Biochemist: The target is a GIY-YIG domain-containing protein from Spirochaeta thermophila: MLAWYTWRPVDGIPSHRLPDTPSVYRLRLVDGTGRPVPIPRFLGIDEEGILHVGRARSIRRRLLRFHEALRRRRARHAEGKLAFFLLKNVEAFARRIEEGEWAIQYTYVCLTSPSEAKRQEEWLLKCYFKRYGELPPLNRELPHGMVRWQDLSCEGEERAQ

The starting minibinder, 85 residues long, is: MKEVEEKLEKLRKVVRKVQKALKKGDKEKVEEALKEAKKLLKEFRKLVNNSKSSDEEFIFLMKFMLVNAENVIGDLEIFRDETFS

Co-folded model of the target and the binder:
């Protein structure tokens, strides 16, 4: 069972004093009141608004890079910098983020090793995929351990005896 | 547009059939349902790409669903190949 930190805005990452530890992390979409924005998935609605599940050898460095990448895209793009970040799949989401109606938050769990972060990332992605039939919008490819249907078991939700 | 939404829902139902057949290990049902899913995907793609609706949010959502559907069916083909190889 993962002990997630409180969700925090990605815009504040430089000041958040993140640890230099292996971690698994999530990004989510929220509205102006801080509530998750539901994301349509092919087989259901992700009411938690999860944009991405990832892992890091250092959560501090990973999230600082993410923040800088978003800042650069915002600075380079006249009509809405996050539109290019999300261009293929979530154009309406990008527009609302750039207009200030929606925001991105992150959370993470510090783990003891990069290998554990990889296992937890794969676990979270398997559970998400089982529920919605696809990965979060900003994840690109199935993890290597997820190419057979049996490999998609999510033990924490249900177990056959 | 009502026609686009109906096609999407038919496609969802067939994708669920593929998943159920994969869970049961029923190769013949997987192949049959995947063939149907790919046919519906072509029809859905055509409807989305040819839509003349003035509702920009609806068109964007349907284009988003089309991308989702293409990824879902591609992944199901990988599962078919790896499960029954």
């Amino acid at each position: 069972m993962l002990a997630w930190y409180t969700w925090r805005p990605v815009d504040g990452i430089p000041s958040h004093r993140l640890p230099d530890t292996p971690s698994v992390y999530r990004l989510r979409l929220v509205d102006g009141t801080g509530r998750p924005v539901p994301i349509p998935r092919f087989l259901g609605i992700d009411e938690e608004g999860i944009l991405h599940v990832g892992r890091a050898r250092s959560i501090r460095r990973r999230l600082l890079r993410f923040h800088e990448a978003l800042r650069r895209r915002r600075a380079r793009h006249a009509e809405g910098k996050l539109a290019f970040f999300l261009l293929k799949n979530v154009e309406a989401f990008a527009r609302r983020i750039e207009e200030g109606e929606w925001a991105i938050q992150y959370t993470y769990v510090c783990l003891t090793s990069p290998s554990e972060a990889k296992r937890q990332e794969e676990w979270l992605l398997k559970c998400y995929f089982k529920r919605y039939g696809e990965l979060p919008p900003l994840n690109r490819e199935l993890p290597h351990g997820m190419v057979r249907w049996q490999d998609l078991s999510c033990e924490g939700e249900e177990r056959a005896q | 547009m009502k026609e686009v939404e109906e096609k999407l829902e038919k496609l969802r139902k067939v994708v669920r059939k593929v998943q159920k057949a994969l869970k049961k290990g029923d190769k013949e049902k997987v192949e049959e349902a995947l063939k149907e899913a790919k046919k519906l995907l072509k029809e859905f793609r055509k409807l989305v790409n040819n839509s003349k609706s003035s509702d920009e949010e609806f068109i964007f959502l349907m284009k988003f669903m089309l991308v989702n559907a293409e990824n879902v069916i591609g992944d199901l083909e990988i599962f078919r190949d790896e499960t029954f190889s």

Where do they meet?

Structural biologist: Binder helices 1 and 3 lie across the target's loop residues F42 and L43, reaching V90 and R95 on one side and F129, L142 and W149 on the other. Every structure and binding outcome here is computed, not measured.

Biochemist: Binder L8 and L11, in helix 1, both rest on target F42. Are L8→V and L11→Q together predicted to be favourable or unfavourable?

Structural biologist: Strongly unfavourable. No reliable pose emerges. A shorter side chain and a polar one probably strip hydrophobic cover from F42, though their effects can't be separated.

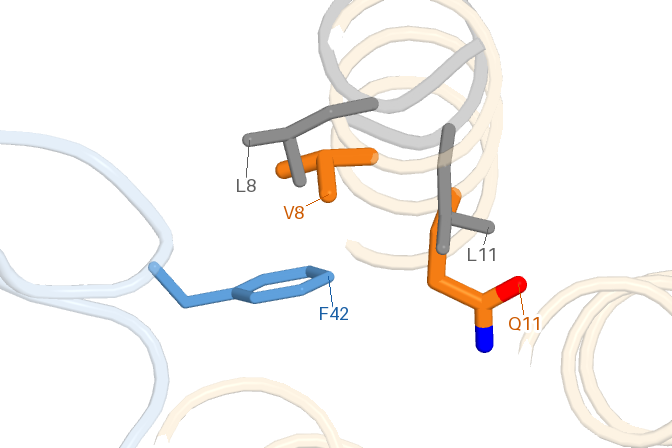
L8→V and L11→Q beside target F42, with old side chains gray, new ones orange and target residues blue. The close-ups each come from a single predicted structure, whose polar contacts are dashed; only those that persist from model to model count as bonds in the text.

Biochemist: Binder K23, also in helix 1, only grazes target W149. Would K23→S be expected to raise or lower binding?

Structural biologist: Raise it, most likely. S23 hydrogen-bonds to W149, and binder I78 gains contact with target V147. A short hydroxyl seems to fit here better than a long, charged chain. This variant becomes the current lead.

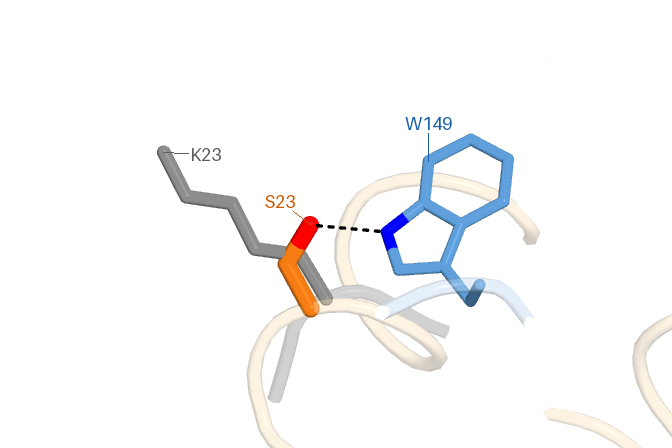
K23→S beside target W149.

Biochemist: In helix 3, binder N68 lies against target E134. Does N68→D make the modelled binder less effective?

Structural biologist: Yes, less effective. D68 forms a salt bridge with target R41 but sits close to the negative E134, and that repulsion probably outweighs the gain.

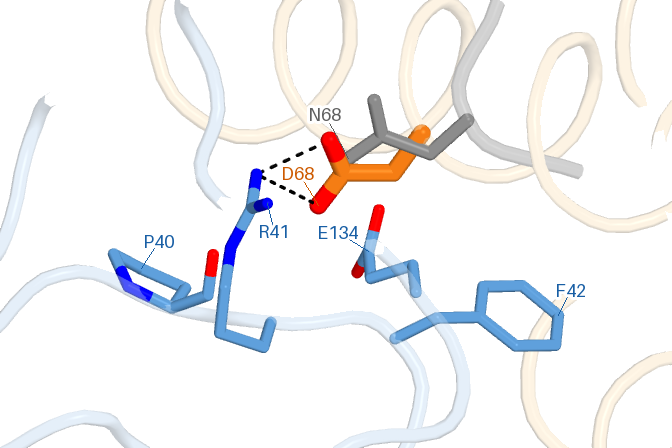
N68→D among target P40, R41, F42 and E134.

Biochemist: Binder L22 touches target W149, and binder T83 hydrogen-bonds to that tryptophan's backbone. Is a variant with L22→M and T83→V predicted to out-bind the current lead?

Structural biologist: No, it falls far short. Both new residues touch W149, but valine lacks a hydroxyl for the hydrogen bond, and binder F79 loses target V147 and R148. That loop may be less well anchored, though either swap could be responsible.

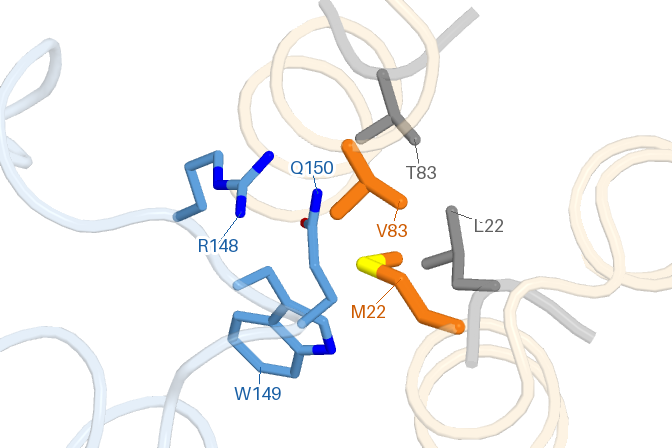
L22→M and T83→V near target R148, W149 and Q150.

Biochemist: Binder F64 brushes target P40 and R41, while binder E82 packs against target V147. Which way does predicted affinity move with F64→L and E82→Q?

Structural biologist: Downward. L64 meets target N89 and V90, and Q82 adds R148, while binder D75 and I78 lose contacts with the same loop as R148. These mixed changes don't clearly explain the drop.

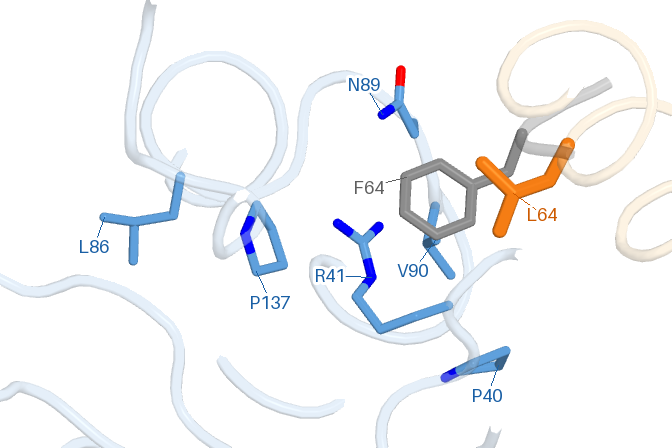
F64→L near target P40, R41, N89 and V90.

Biochemist: Binder R12 hydrogen-bonds to the backbone of target F42 and touches F42 and L43. Is R12→H predicted to be favourable when paired with E82→D, at the V147 contact?

Structural biologist: Very unfavourable. H12 keeps arginine's contacts, but D82 hardly reaches target V147, and binder I78 loses it too. Aspartate may be too short, although histidine can't be cleared.

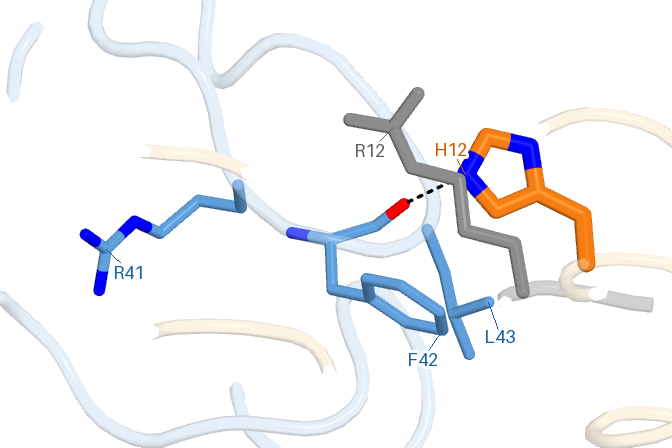
R12→H beside target R41, F42 and L43.

Biochemist: Back at binder L11, on target F42, should L11→F raise or lower modelled binding?

Structural biologist: Lower it sharply. F11 still touches F42, but the pose shifts, and binder L8 and A69 lose that ring. The extra bulk probably disrupts a snug fit.

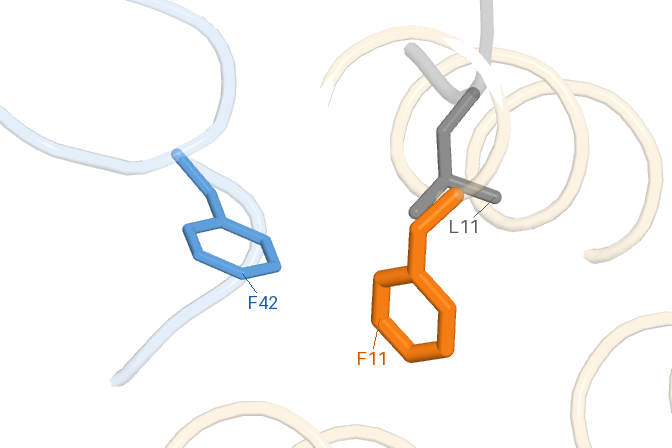
L11→F beside target F42.

Biochemist: Binder F79 nestles among target F129, L142, V147, R148, W149 and L152. Does F79→E, together with L22→M beside W149, weaken predicted binding?

Structural biologist: Yes, greatly. E79 keeps only W149, M22 has no steady contact, and binder S23 loses its hydrogen bond. A carboxylate likely suits this mostly hydrophobic pocket poorly, but neither swap appears alone.

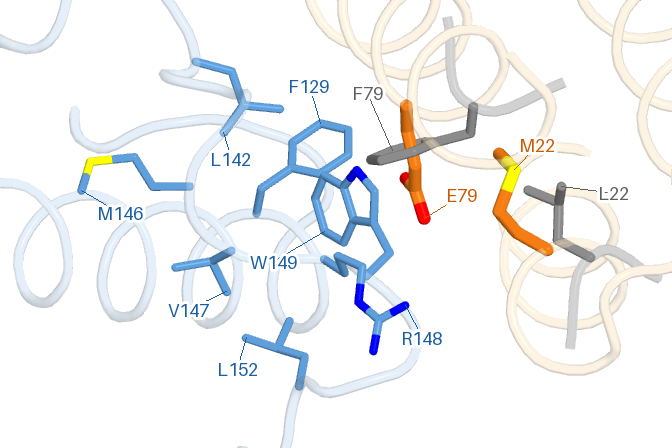
F79→E and L22→M near target F129, L142, V147 and W149.

Biochemist: Binder V72 touches target F42 and E134, and binder D75 touches target L142. Can V72→L with D75→Q out-bind the current lead in the predictions?

Structural biologist: Yes, it can. L72 additionally reaches target F129, and Q75 hydrogen-bonds to the backbone of target R140. Binder Q19 also gains a backbone hydrogen bond to target G133, and binder E56 a salt bridge with target R95. Longer reach plausibly helps, and both swaps are carried forward.

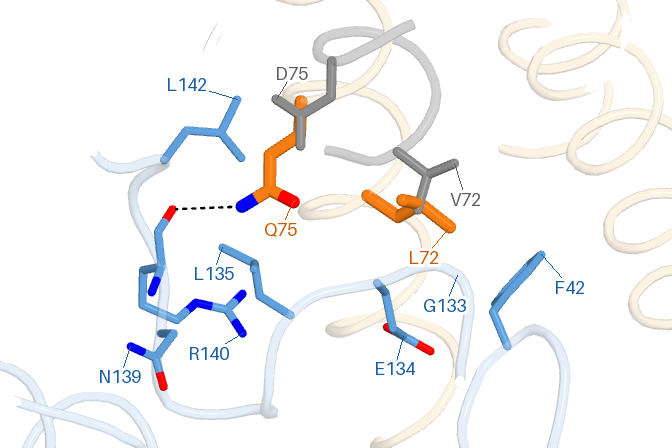
V72→L and D75→Q near target F42, E134, R140 and L142.

Biochemist: Binder L8 sits on target F42, and binder L76 skims target W149. Where does computed affinity go with L8→F and L76→M?

Structural biologist: Nowhere much; it stays about the same. F8 keeps F42, M76 finds no steady partner, and binder N68 and Q75 lose hydrogen bonds. Position 8 may tolerate a ring, but the current lead stands.

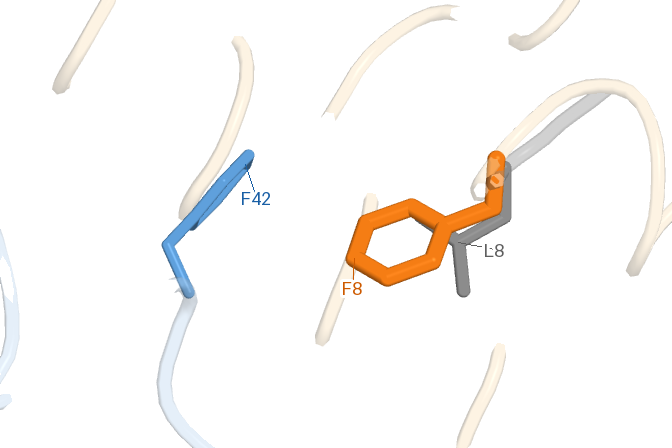
L8→F beside target F42.

Biochemist: Binder V67, in helix 3, packs against the target's F85. Is V67→Q expected to be favourable or unfavourable?

Structural biologist: Markedly unfavourable. Q67 merely brushes target N89, and the binder's Q19 hydrogen bond and E56 salt bridge disappear. A compact nonpolar side chain probably seats this stretch better than a long amide.

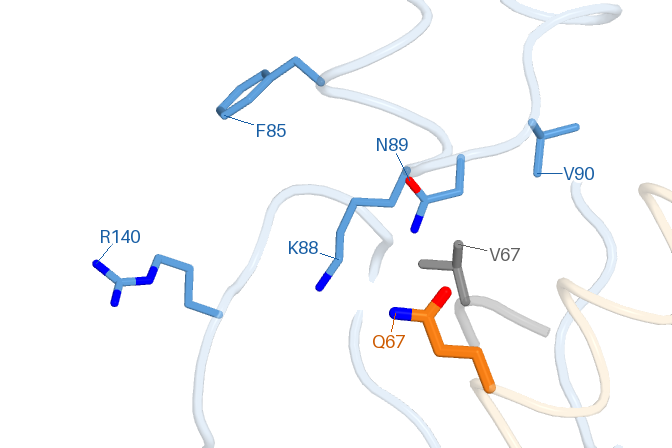
V67→Q near target F85, K88, N89 and V90.

Biochemist: In the current lead, binder F64 contacts target I39, P40 and P137. Would F64→E raise or lower predicted binding?

Structural biologist: Lower it, by a lot. E64 leaves that patch and only grazes target N89. Those nonpolar residues offer a charge nothing to pair with, which likely explains it.

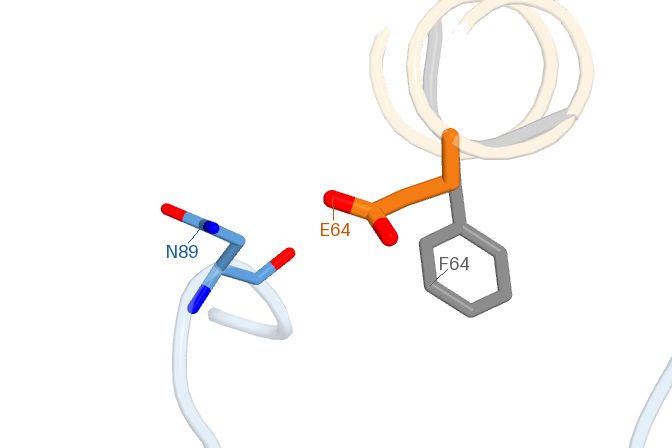
F64→E near target N89, with the old binder laid onto the new pose.

Biochemist: Binder Q19 hydrogen-bonds to the backbone of target G133 and touches W149; binder N71 rests on target R140. Do Q19→M and N71→E leave the modelled binder less effective?

Structural biologist: Yes, less effective. M19 touches target L43, K130 and W149 but loses the hydrogen bond. E71 makes no lasting contact, despite the opposite charge of R140. Either loss could matter.

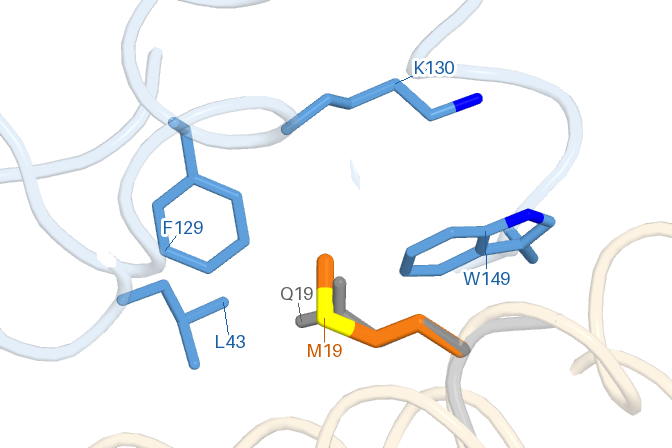
Q19→M near target L43, F129, K130 and W149, with the old binder laid onto the new pose.

Biochemist: Binder E57 just reaches target R96, and binder A69 lies against target F42. Is E57→R with A69→V predicted to out-bind the current lead?

Structural biologist: No, it falls far short. The pose shifts, with R57 skimming target K88 and N89 and V69 still on F42. Positive charge near the target's arginines, crowding at F42, or both may be the cause.

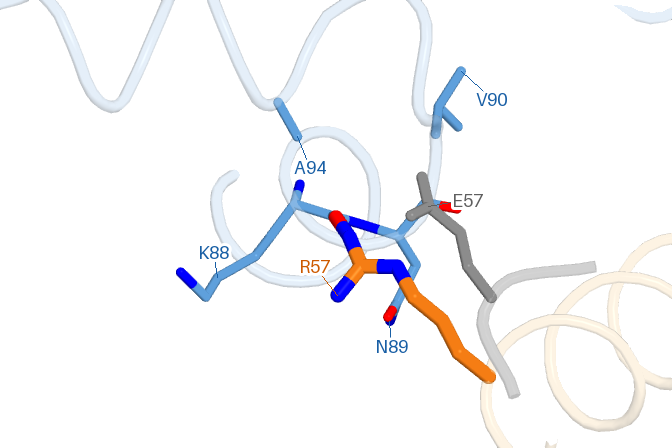
E57→R near target K88 and N89, with the old binder laid onto the new pose.

Biochemist: Binder F60 packs against target V90, A92, F93 and W102, and binder M65 against target P40 and F42. Which way does predicted affinity move with F60→D and M65→H?

Structural biologist: Upward. D60 keeps A92 and forms a salt bridge with target R95, while H65 makes only glancing contact. Binder N71 gains a hydrogen bond to the backbone of target R140. Charge pairing may repay the lost packing, though neither swap can be credited alone. Both join the current lead.

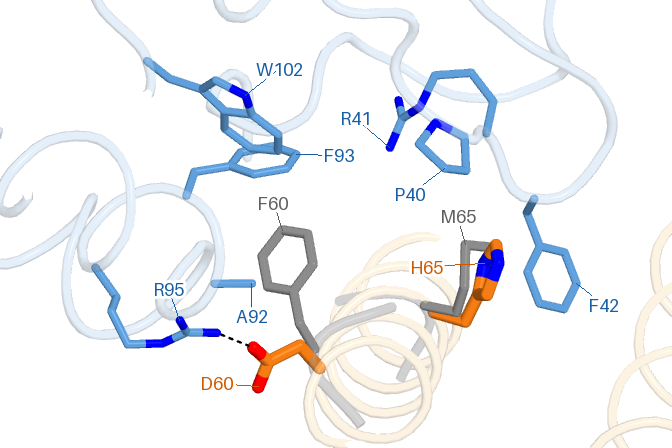
F60→D and M65→H near target P40, F42, A92, F93 and R95.

Biochemist: Binder F64 now sits among target I39, P40, V90, F93 and P137. Is F64→Y predicted to be favourable or unfavourable?

Structural biologist: Strongly unfavourable. Y64 hydrogen-bonds to target R41 and E134 instead of filling the pocket, and binder E56 and E57 lose their salt bridges. As with glutamate, a polar group seems unwelcome in that nonpolar space.

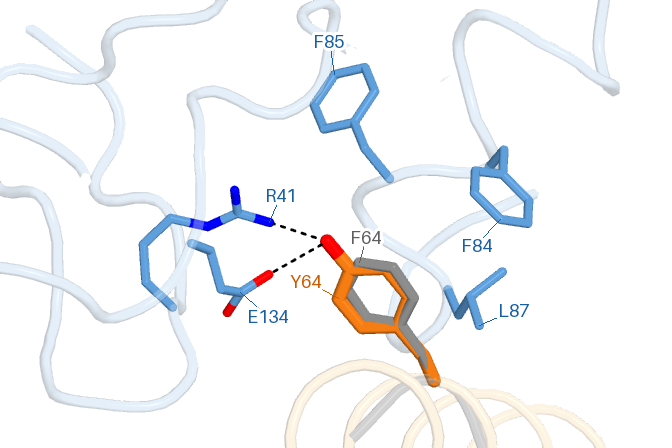
F64→Y near target R41 and E134, with the old binder laid onto the new pose.

Biochemist: Which design comes out best overall?

Structural biologist: The one carrying K23→S, F60→D, M65→H, V72→L and D75→Q, with a confidently modelled interface and far better predicted binding than the start: MKEVEEKLEKLRKVVRKVQKALSKGDKEKVEEALKEAKKLLKEFRKLVNNSKSSDEEFIDLMKFHLVNAENLIGQLEIFRDETFS

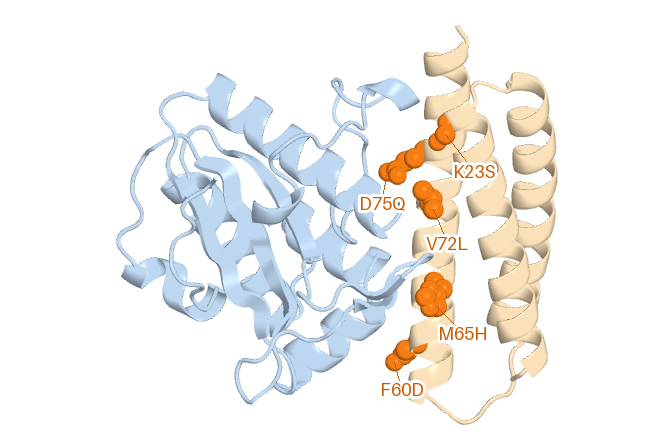
The final complex, with the target pale blue, the binder pale orange and side chains that differ from the start as orange spheres.

Biochemist: So what does this target want from a binder?

Structural biologist: The predictions favour nonpolar packing at distinct sites. Binder L8, L11, V15 and A69 surround target F42, with leucine preferred to phenylalanine at 11. Binder F64 fills the pocket by target P40 and F93, with a compact V67 nearby. Binder F79 sits among target F129, L142 and W149, with L72 also reaching F129.

Around these, they favour hydrogen bonds from binder S23 and T83 to target W149, and from binder R12, Q19, N71 and Q75 to the target's backbone. Acidic residues at binder 56, 57 and 60 complement target R95 and R96. Several of these preferences rest on paired swaps, so they remain tentative.

The predictions argue against polar groups at binder 64 or 67, extra bulk at 11, a negative charge at 68 beside target E134 and, less certainly, a charge at 79.